The site on the transcription elongation factor GreA from Spirochaetota posed a mixed chemical problem. Nonpolar side chains lay among charged ones and loop backbone groups, so a binder had to cover greasy surface without stranding polar atoms away from water. All structures and binding outcomes here came from computation, not experiment.

Target sequence, possibly a single domain: MNVTPITQKGYDKLRSKLTDLNNELKELPKIIGAAREKGDLKENAEYHAAREKQGLLNAHITKINSDLARARVIDPKALPQDTVTFGKVVTLTDLASQEIQTYHIVGPAETEFFKHGLSMHSELAKALLAKKKGDQITVIVPSGKNQYKIEEVSVI

Starting minibinder, with 63 residues: MSEEELLRKMAEEFFRLLREQIEHIEELAERGEIELEDISEDEIEMILLSIMLIVMKRAKEQQ

Structure prediction before any mutation:
Amino acid sequence: MNVTPITQKGYDKLRSKLTDLNNELKELPKIIGAAREKGDLKENAEYHAAREKQGLLNAHITKINSDLARARVIDPKALPQDTVTFGKVVTLTDLASQEIQTYHIVGPAETEFFKHGLSMHSELAKALLAKKKGDQITVIVPSGKNQYKIEEVSVI
Amino acid sequence: MSEEELLRKMAEEFFRLLREQIEHIEELAERGEIELEDISEDEIEMILLSIMLIVMKRAKEQQ
């Protein structure tokens, strides 16, 4: 699916992160220029570190801009209740270990902004979509099969 | 179950879920939790896709 939903919180966090990264990027040309002019071994190491950081910042900024361009803000409250969709908090019991796990089902670009954020495109989330409290699911992982029971579904 | 009967049941389930979703949205609007005029085309699409996914997965479980 080409639609890439995001919560308002995740969208705002991405925008804020983009601003912070751009501010950080603005200081690097001055540092790079000063290090180049000094020309000793220590200054060469500082120069190379700054250039590497600049490259990483540019790549990160490019990714965030791409994510924002594809993102569509969706209010989770407007989606079907009582079933697993984007915008739900899902509590699971791992049937082998009896461990309780809780995930926030969110867009792929915002997972880092939620405690246990889970991309709706992940294999676990795909197995959970459209299920409801009481349902059991099986997810194929490299280590074998994991089985879970859905204990609770609520809105983020 | 015949292909025609399955499709009829899926259509009935789709429209039942859609009706329930419309009622839910109206209730949220009455409580001031959303504004009906602010519901975007993207949200409408996501609602419809979510309902279709539910219907399709329930039909598959009856196999």

Each design was built on the baseline, the best binder up to that point. Substitutions always refer to the binder.

## Design 1

In p.Leu28Thr + p.Met46Ile + p.Lys57Tyr, Leu28 had rested on target Lys77 and Met46 on target Ile74 and Leu79, while Lys57 had hydrogen-bonded to the target backbone at Lys126 and Leu129. Predicted affinity decreased sharply. No reliable binding arrangement emerged, perhaps partly because tyrosine could not reproduce lysine's bonds.

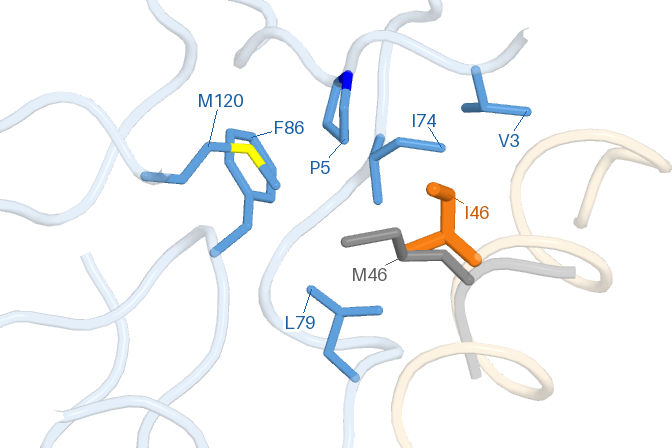
Binder p.Met46Ile is shown with the old side chain gray, the new one orange, and target residues including Ile74 and Leu79 blue. In every panel, a dashed line is a polar contact in that particular model; the text goes by what most predictions agree on, which may be fewer bonds.

## Design 2

The pair p.Glu43Gly + p.Ile51Ala removed a glutamate that met target Ile74 and the Asp75 backbone, and an isoleucine that grazed target Pro80. It was predicted to be severely damaging. The binder's placement became uncertain; glycine may have loosened the second helix while erasing contacts.

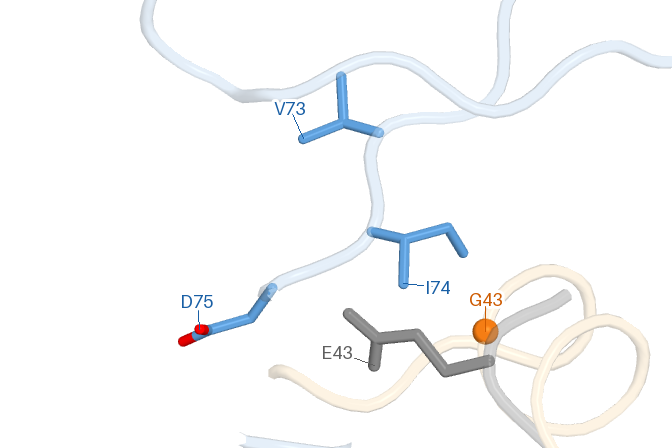
Binder p.Glu43Gly appears with target Val73, Ile74 and Asp75.

## Design 3

Before p.Met46Leu + p.Ile54Glu, Met46 lay against target Ile74 and Leu79, and Ile54 against target Pro80, Thr83 and Ala130. The design greatly underperformed in silico. It gave no trustworthy complex, plausibly because a charge at position 54 was costly to bury.

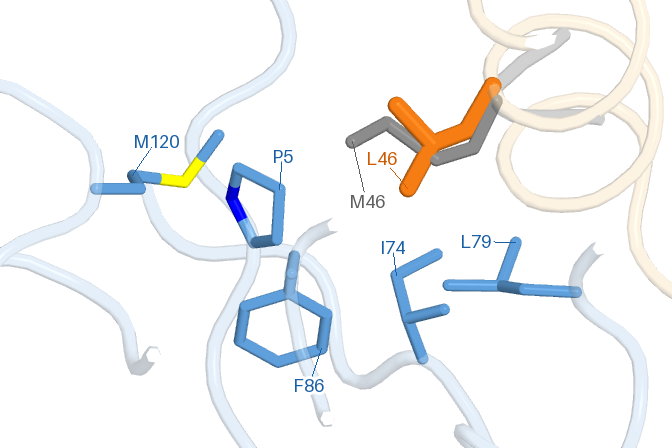
Binder p.Met46Leu appears with target Ile74, Leu79 and Phe86.

## Design 4

With p.Gln21Ile + p.Arg58Tyr, the binder exchanged a glutamine bonded to the target backbone at Ala78 and Leu79, and an arginine that skimmed target Thr83. This was expected to reduce affinity substantially. New contacts were unresolved, but isoleucine's lack of side-chain hydrogen bonding offered one explanation.

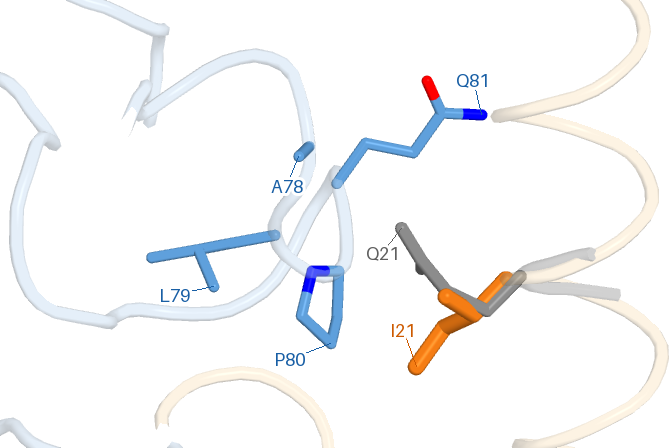
Binder p.Gln21Ile is overlaid on the baseline pose near target Ala78 and Leu79.

## Design 5

In p.His24Glu + p.Ser50Phe + p.Glu61Ala, His24 had bonded to target Gln81 and the Lys77 backbone, Ser50 had touched target Pro80, and Glu61 had formed a salt bridge with target Lys131. The set was predicted to be tolerated, with essentially no change, and was not carried forward.

Glu24 kept the bond to target Gln81, and Phe50 reached target Leu79, Thr85, Phe86, Met120 and Leu129, but Ala61 made no lasting contact. Added nonpolar burial may have offset the lost polar interactions.

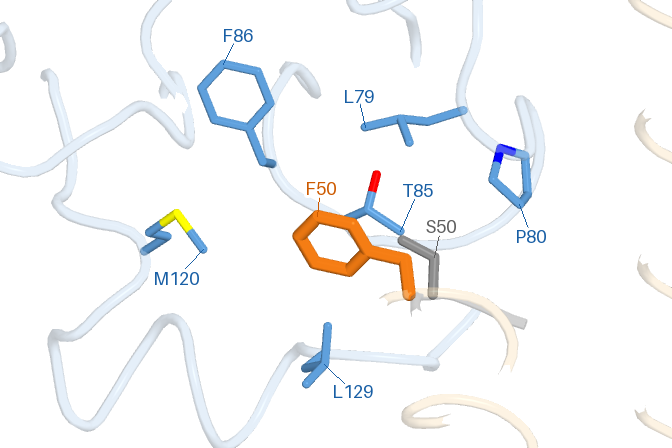
Binder p.Ser50Phe appears with target Leu79, Phe86, Met120 and Leu129.

## Design 6

The substitutions p.Leu28Phe + p.Ser50Gly + p.Lys57Gln altered residues that contacted, respectively, target Lys77, Pro80 and the backbone of Lys126 and Leu129. A steep decrease in predicted affinity followed, with no dependable pose. Glycine's flexibility within a helix, or glutamine's shorter reach, could have contributed.

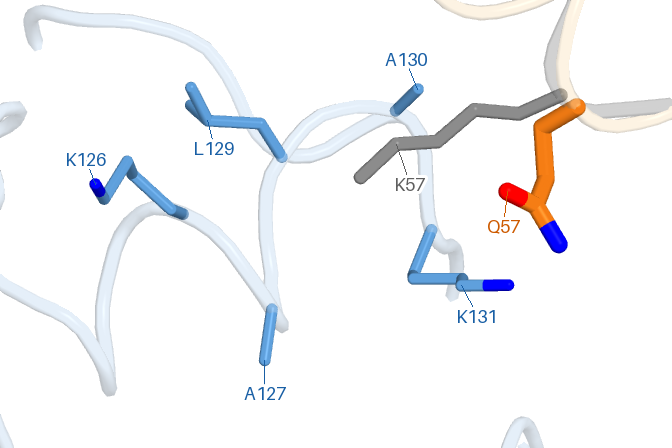
Binder p.Lys57Gln is overlaid on the baseline pose near target Lys126 and Leu129.

## Design 7

In p.Glu43Gln + p.Met46Glu, both original residues had touched target Ile74; Glu43 had also bonded to the target's Asp75 backbone, and Met46 had met target Leu79. The pair was expected to enhance affinity greatly and became the baseline.

Gln43 kept the backbone bond and leaned on target Asp75, while Glu46 still contacted target Ile74 and Leu79. Elsewhere, binder Gln21 traded its bond to target Leu79 for packing, and binder Arg58 neared the similarly charged target Lys132. Removing a negative charge beside target Asp75 may have eased repulsion, although neither substitution was tested alone.

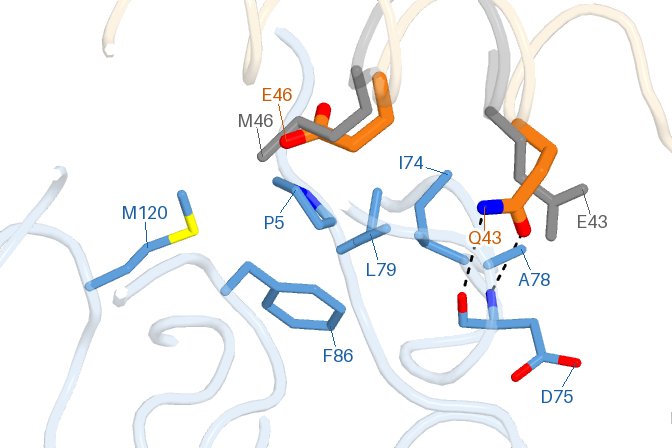
Binder p.Glu43Gln + p.Met46Glu appears with target Ile74, Asp75 and Leu79.

## Design 8

Next, p.His24Phe + p.Leu53Ala replaced the histidine bonded to target Lys77 and Gln81, and a leucine resting on target Leu129. The design underperformed badly in silico and could not be placed reliably. Phenylalanine's lack of ring nitrogens and alanine's small surface were both possible causes.

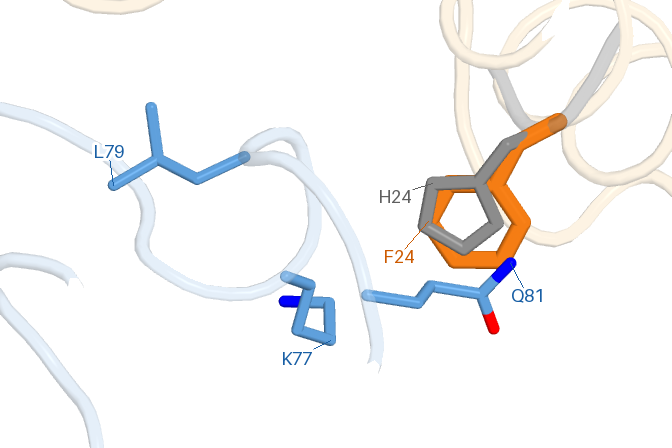
Binder p.His24Phe is overlaid on the baseline pose near target Lys77 and Gln81.

## Design 9

Before p.Lys57Met + p.Arg58Lys + p.Glu61Asp, Lys57 bonded to the target backbone, Arg58 sat near target Lys132, and Glu61 paired with target Lys131. Predicted affinity decreased markedly, and no convincing complex remained. Methionine presumably forfeited the backbone bonds, and the shorter aspartate may have strained the salt bridge.

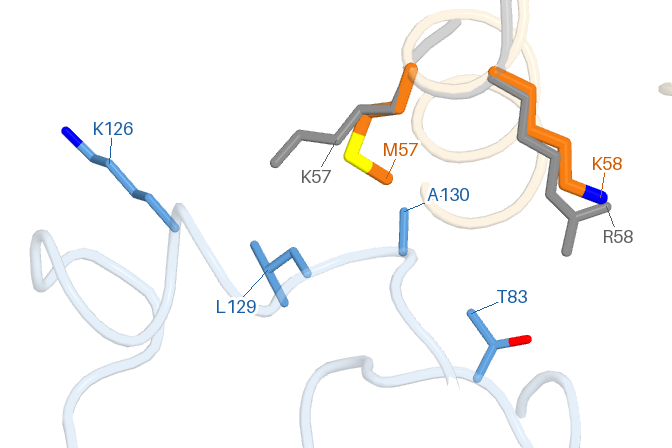
Binder p.Lys57Met + p.Arg58Lys is overlaid on the baseline pose near target Thr83, Lys126 and Leu129.

## Design 10

All three residues replaced in p.Gln21Val + p.Ser50Tyr + p.Ile54Tyr had touched target Pro80, and Gln21 had also bonded to the target's Ala78 backbone. The combination was predicted to be highly damaging, leaving the pose undefined. Since position 50 had accommodated phenylalanine, crowding from two rings together, or the lost bond, seemed likelier than bulk at 50 alone.

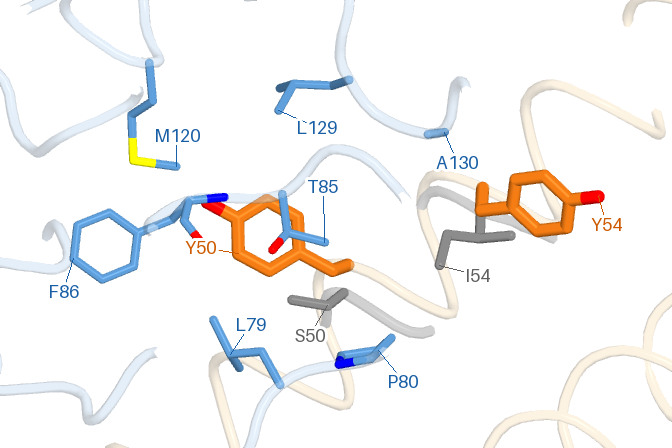
Binder p.Ser50Tyr + p.Ile54Tyr is overlaid on the baseline pose near target Pro80, Phe86 and Ala130.

## Design 11

The set p.Gln21Leu + p.His24Tyr + p.Gln43Asn changed side chains bonded to the target backbone at Ala78, Lys77 and Asp75, respectively. It was expected to reduce affinity strongly. No clear arrangement was found, possibly because several hydrogen bonds, each sensitive to distance and direction, were disturbed together.

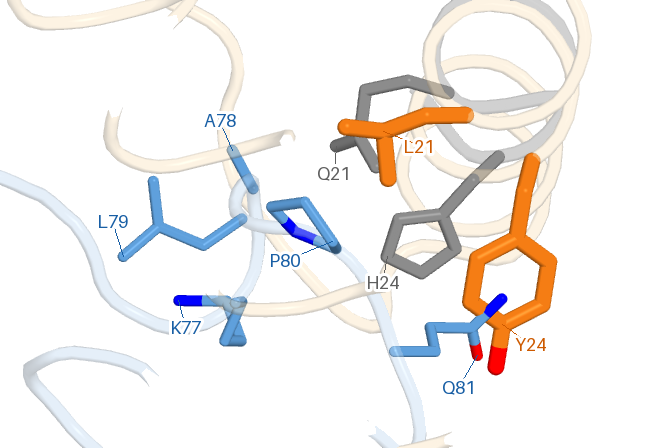
Binder p.Gln21Leu + p.His24Tyr is overlaid on the baseline pose near target Lys77, Ala78 and Gln81.

## Design 12

In p.Leu28Phe + p.Glu46Arg + p.Lys57Ala, Leu28 had met target Lys77, Glu46 target Ile74 and Leu79, and Lys57 target Lys126, Leu129 and Ala130. In silico, the design underperformed by a wide margin. Its contacts were uncertain, but alanine could not supply lysine's bonds, and arginine may have been repelled by target Arg72.

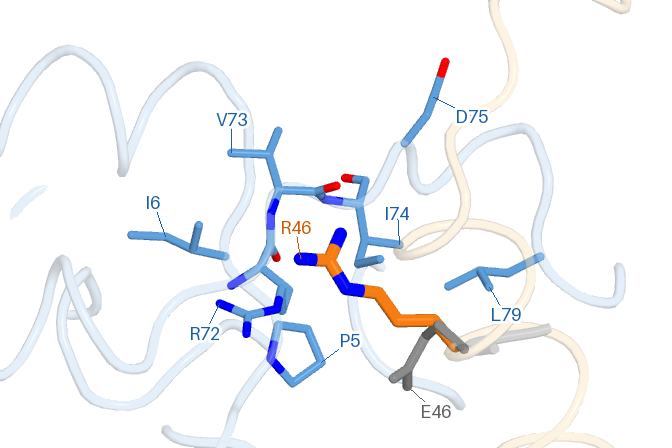
Binder p.Glu46Arg is overlaid on the baseline pose near target Arg72, Ile74 and Leu79.

## Design 13

Before p.His24Lys + p.Ile25Phe + p.Ile34Lys, His24 bonded to target Lys77 and Gln81, Ile25 brushed target Ala78, and Ile34, in the binder's loop, grazed target Asp75 and Lys77. Predicted affinity decreased steeply. No credible pose emerged; two added positive charges near target Lys77 were a possible cause.

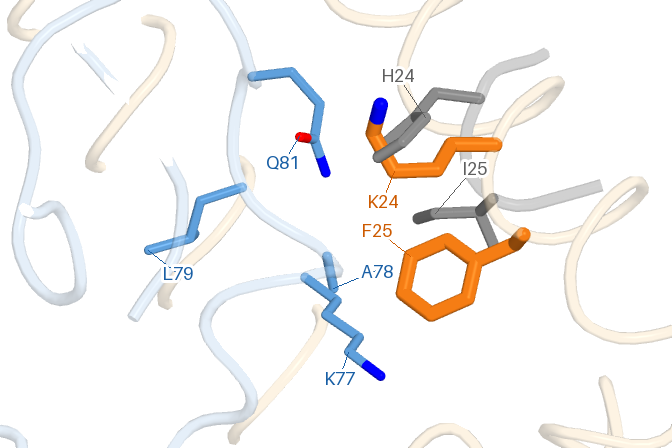
Binder p.His24Lys + p.Ile25Phe appears with target Lys77, Ala78 and Gln81.

## Design 14

The pair p.Ile51Phe + p.Arg58Pro replaced an isoleucine that scarcely reached target Pro80 and the arginine near target Lys132. It was predicted to be very damaging, with no settled placement. Those marginal contacts did not explain the result, though proline may have disrupted the second helix.

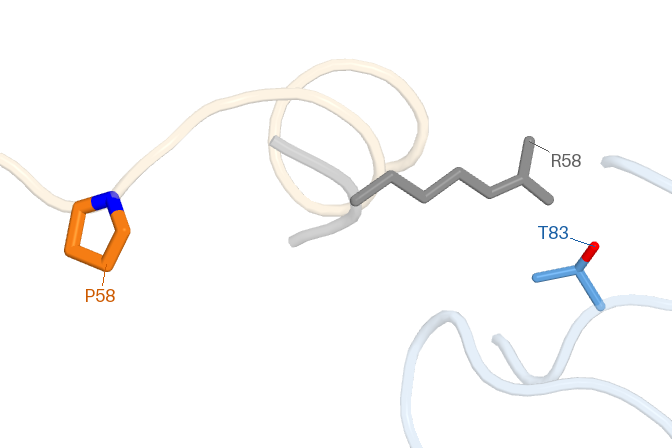
Binder p.Arg58Pro is overlaid on the baseline pose near target Thr83.

## Design 15

In p.Glu13Asp + p.Gln21Ser + p.Ser50Ile, Glu13 had lacked a steady partner, Gln21 had engaged target Ala78, Leu79 and Pro80, and Ser50 had touched target Pro80. Predicted affinity increased, and this design became the baseline.

Asp13 stayed uninvolved, Ser21 kept the bond to the target's Ala78 backbone, and Ile50 nestled against target Pro5, Leu79 and Thr85. Binder Leu17 and Glu20 gained contact with target Pro80, while binder His24 and Gln43 lost their earlier hydrogen bonds. Fuller nonpolar packing may have outweighed those losses, but no single substitution could be credited.

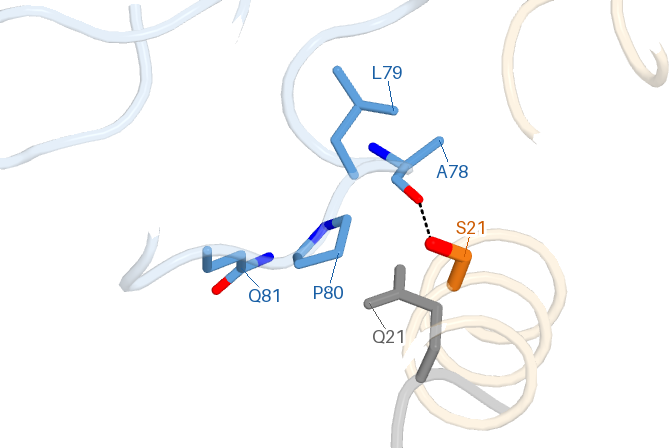
Binder p.Gln21Ser appears with target Ala78, Leu79 and Pro80.

## Design 16

Before p.His24Glu + p.Leu53Ser + p.Glu61Ala, His24 lay against target Ala78 and Gln81, Leu53 grazed target Leu129, and Glu61 paired with target Lys131. The set was expected to reduce affinity and was not kept.

Glu24 added a bond to target Gln81 and Ser53 remained marginal, but the salt bridge vanished, as did binder Glu20's contacts with target Pro80 and Gln81. Design 5 had shared two of these substitutions without a net cost, perhaps because its new packing compensated.

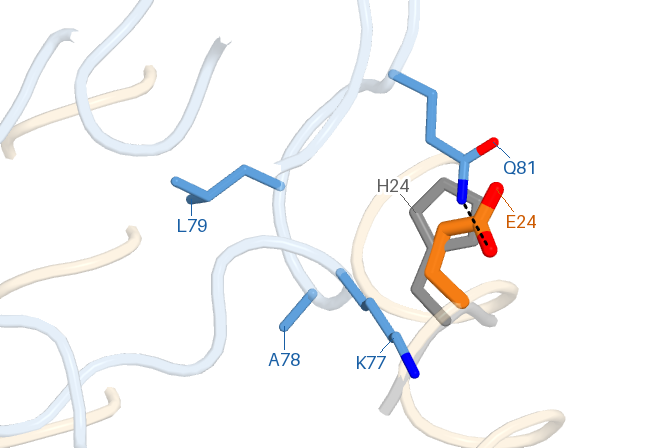
Binder p.His24Glu appears with target Ala78 and Gln81.

## What the predictions favored

Design 15 was the best overall and far outperformed the start in silico, carrying p.Glu13Asp + p.Gln21Ser + p.Glu43Gln + p.Met46Glu + p.Ser50Ile.

Final sequence: MSEEELLRKMAEDFFRLLRESIEHIEELAERGEIELEDISEDQIEEILLIIMLIVMKRAKEQQ

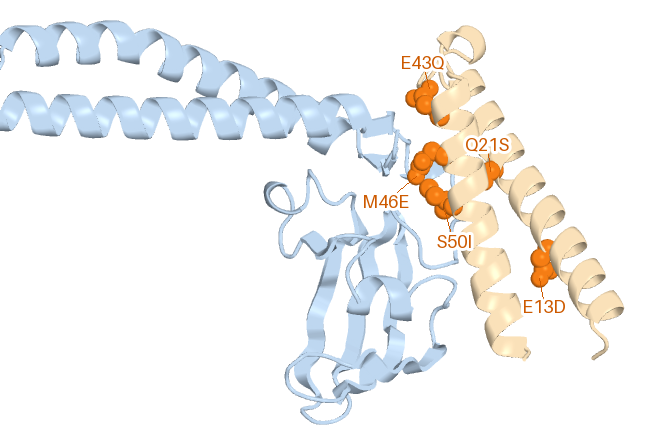
The whole final complex shows the target pale blue, the binder pale orange, and side chains that differ from the start as orange spheres.

The predictions favored a nonpolar core, with binder Ile47, Ile50 and Ile54 covering target Ile74, Leu79, Thr85 and Ala130, and binder Leu28 resting on target Lys77 and Ala78. Around it, they favored side chains able to donate hydrogen bonds to the target backbone: serine or glutamine at 21, lysine at 57, and glutamine at 43, accompanied by glutamate at 46. Acidic binder residues Glu33, Asp42 and Glu61 complemented target Lys77, Arg72 and Lys131, respectively.

Because substitutions always came in groups, the cautions remained inferences. The predictions disfavored combinations containing nonpolar residues at binder position 21, phenylalanine or tyrosine at 24, added positive charge near the target's basic residues, charge or extra bulk at 54, any tested replacement of Lys57, or glycine or proline in the second helix.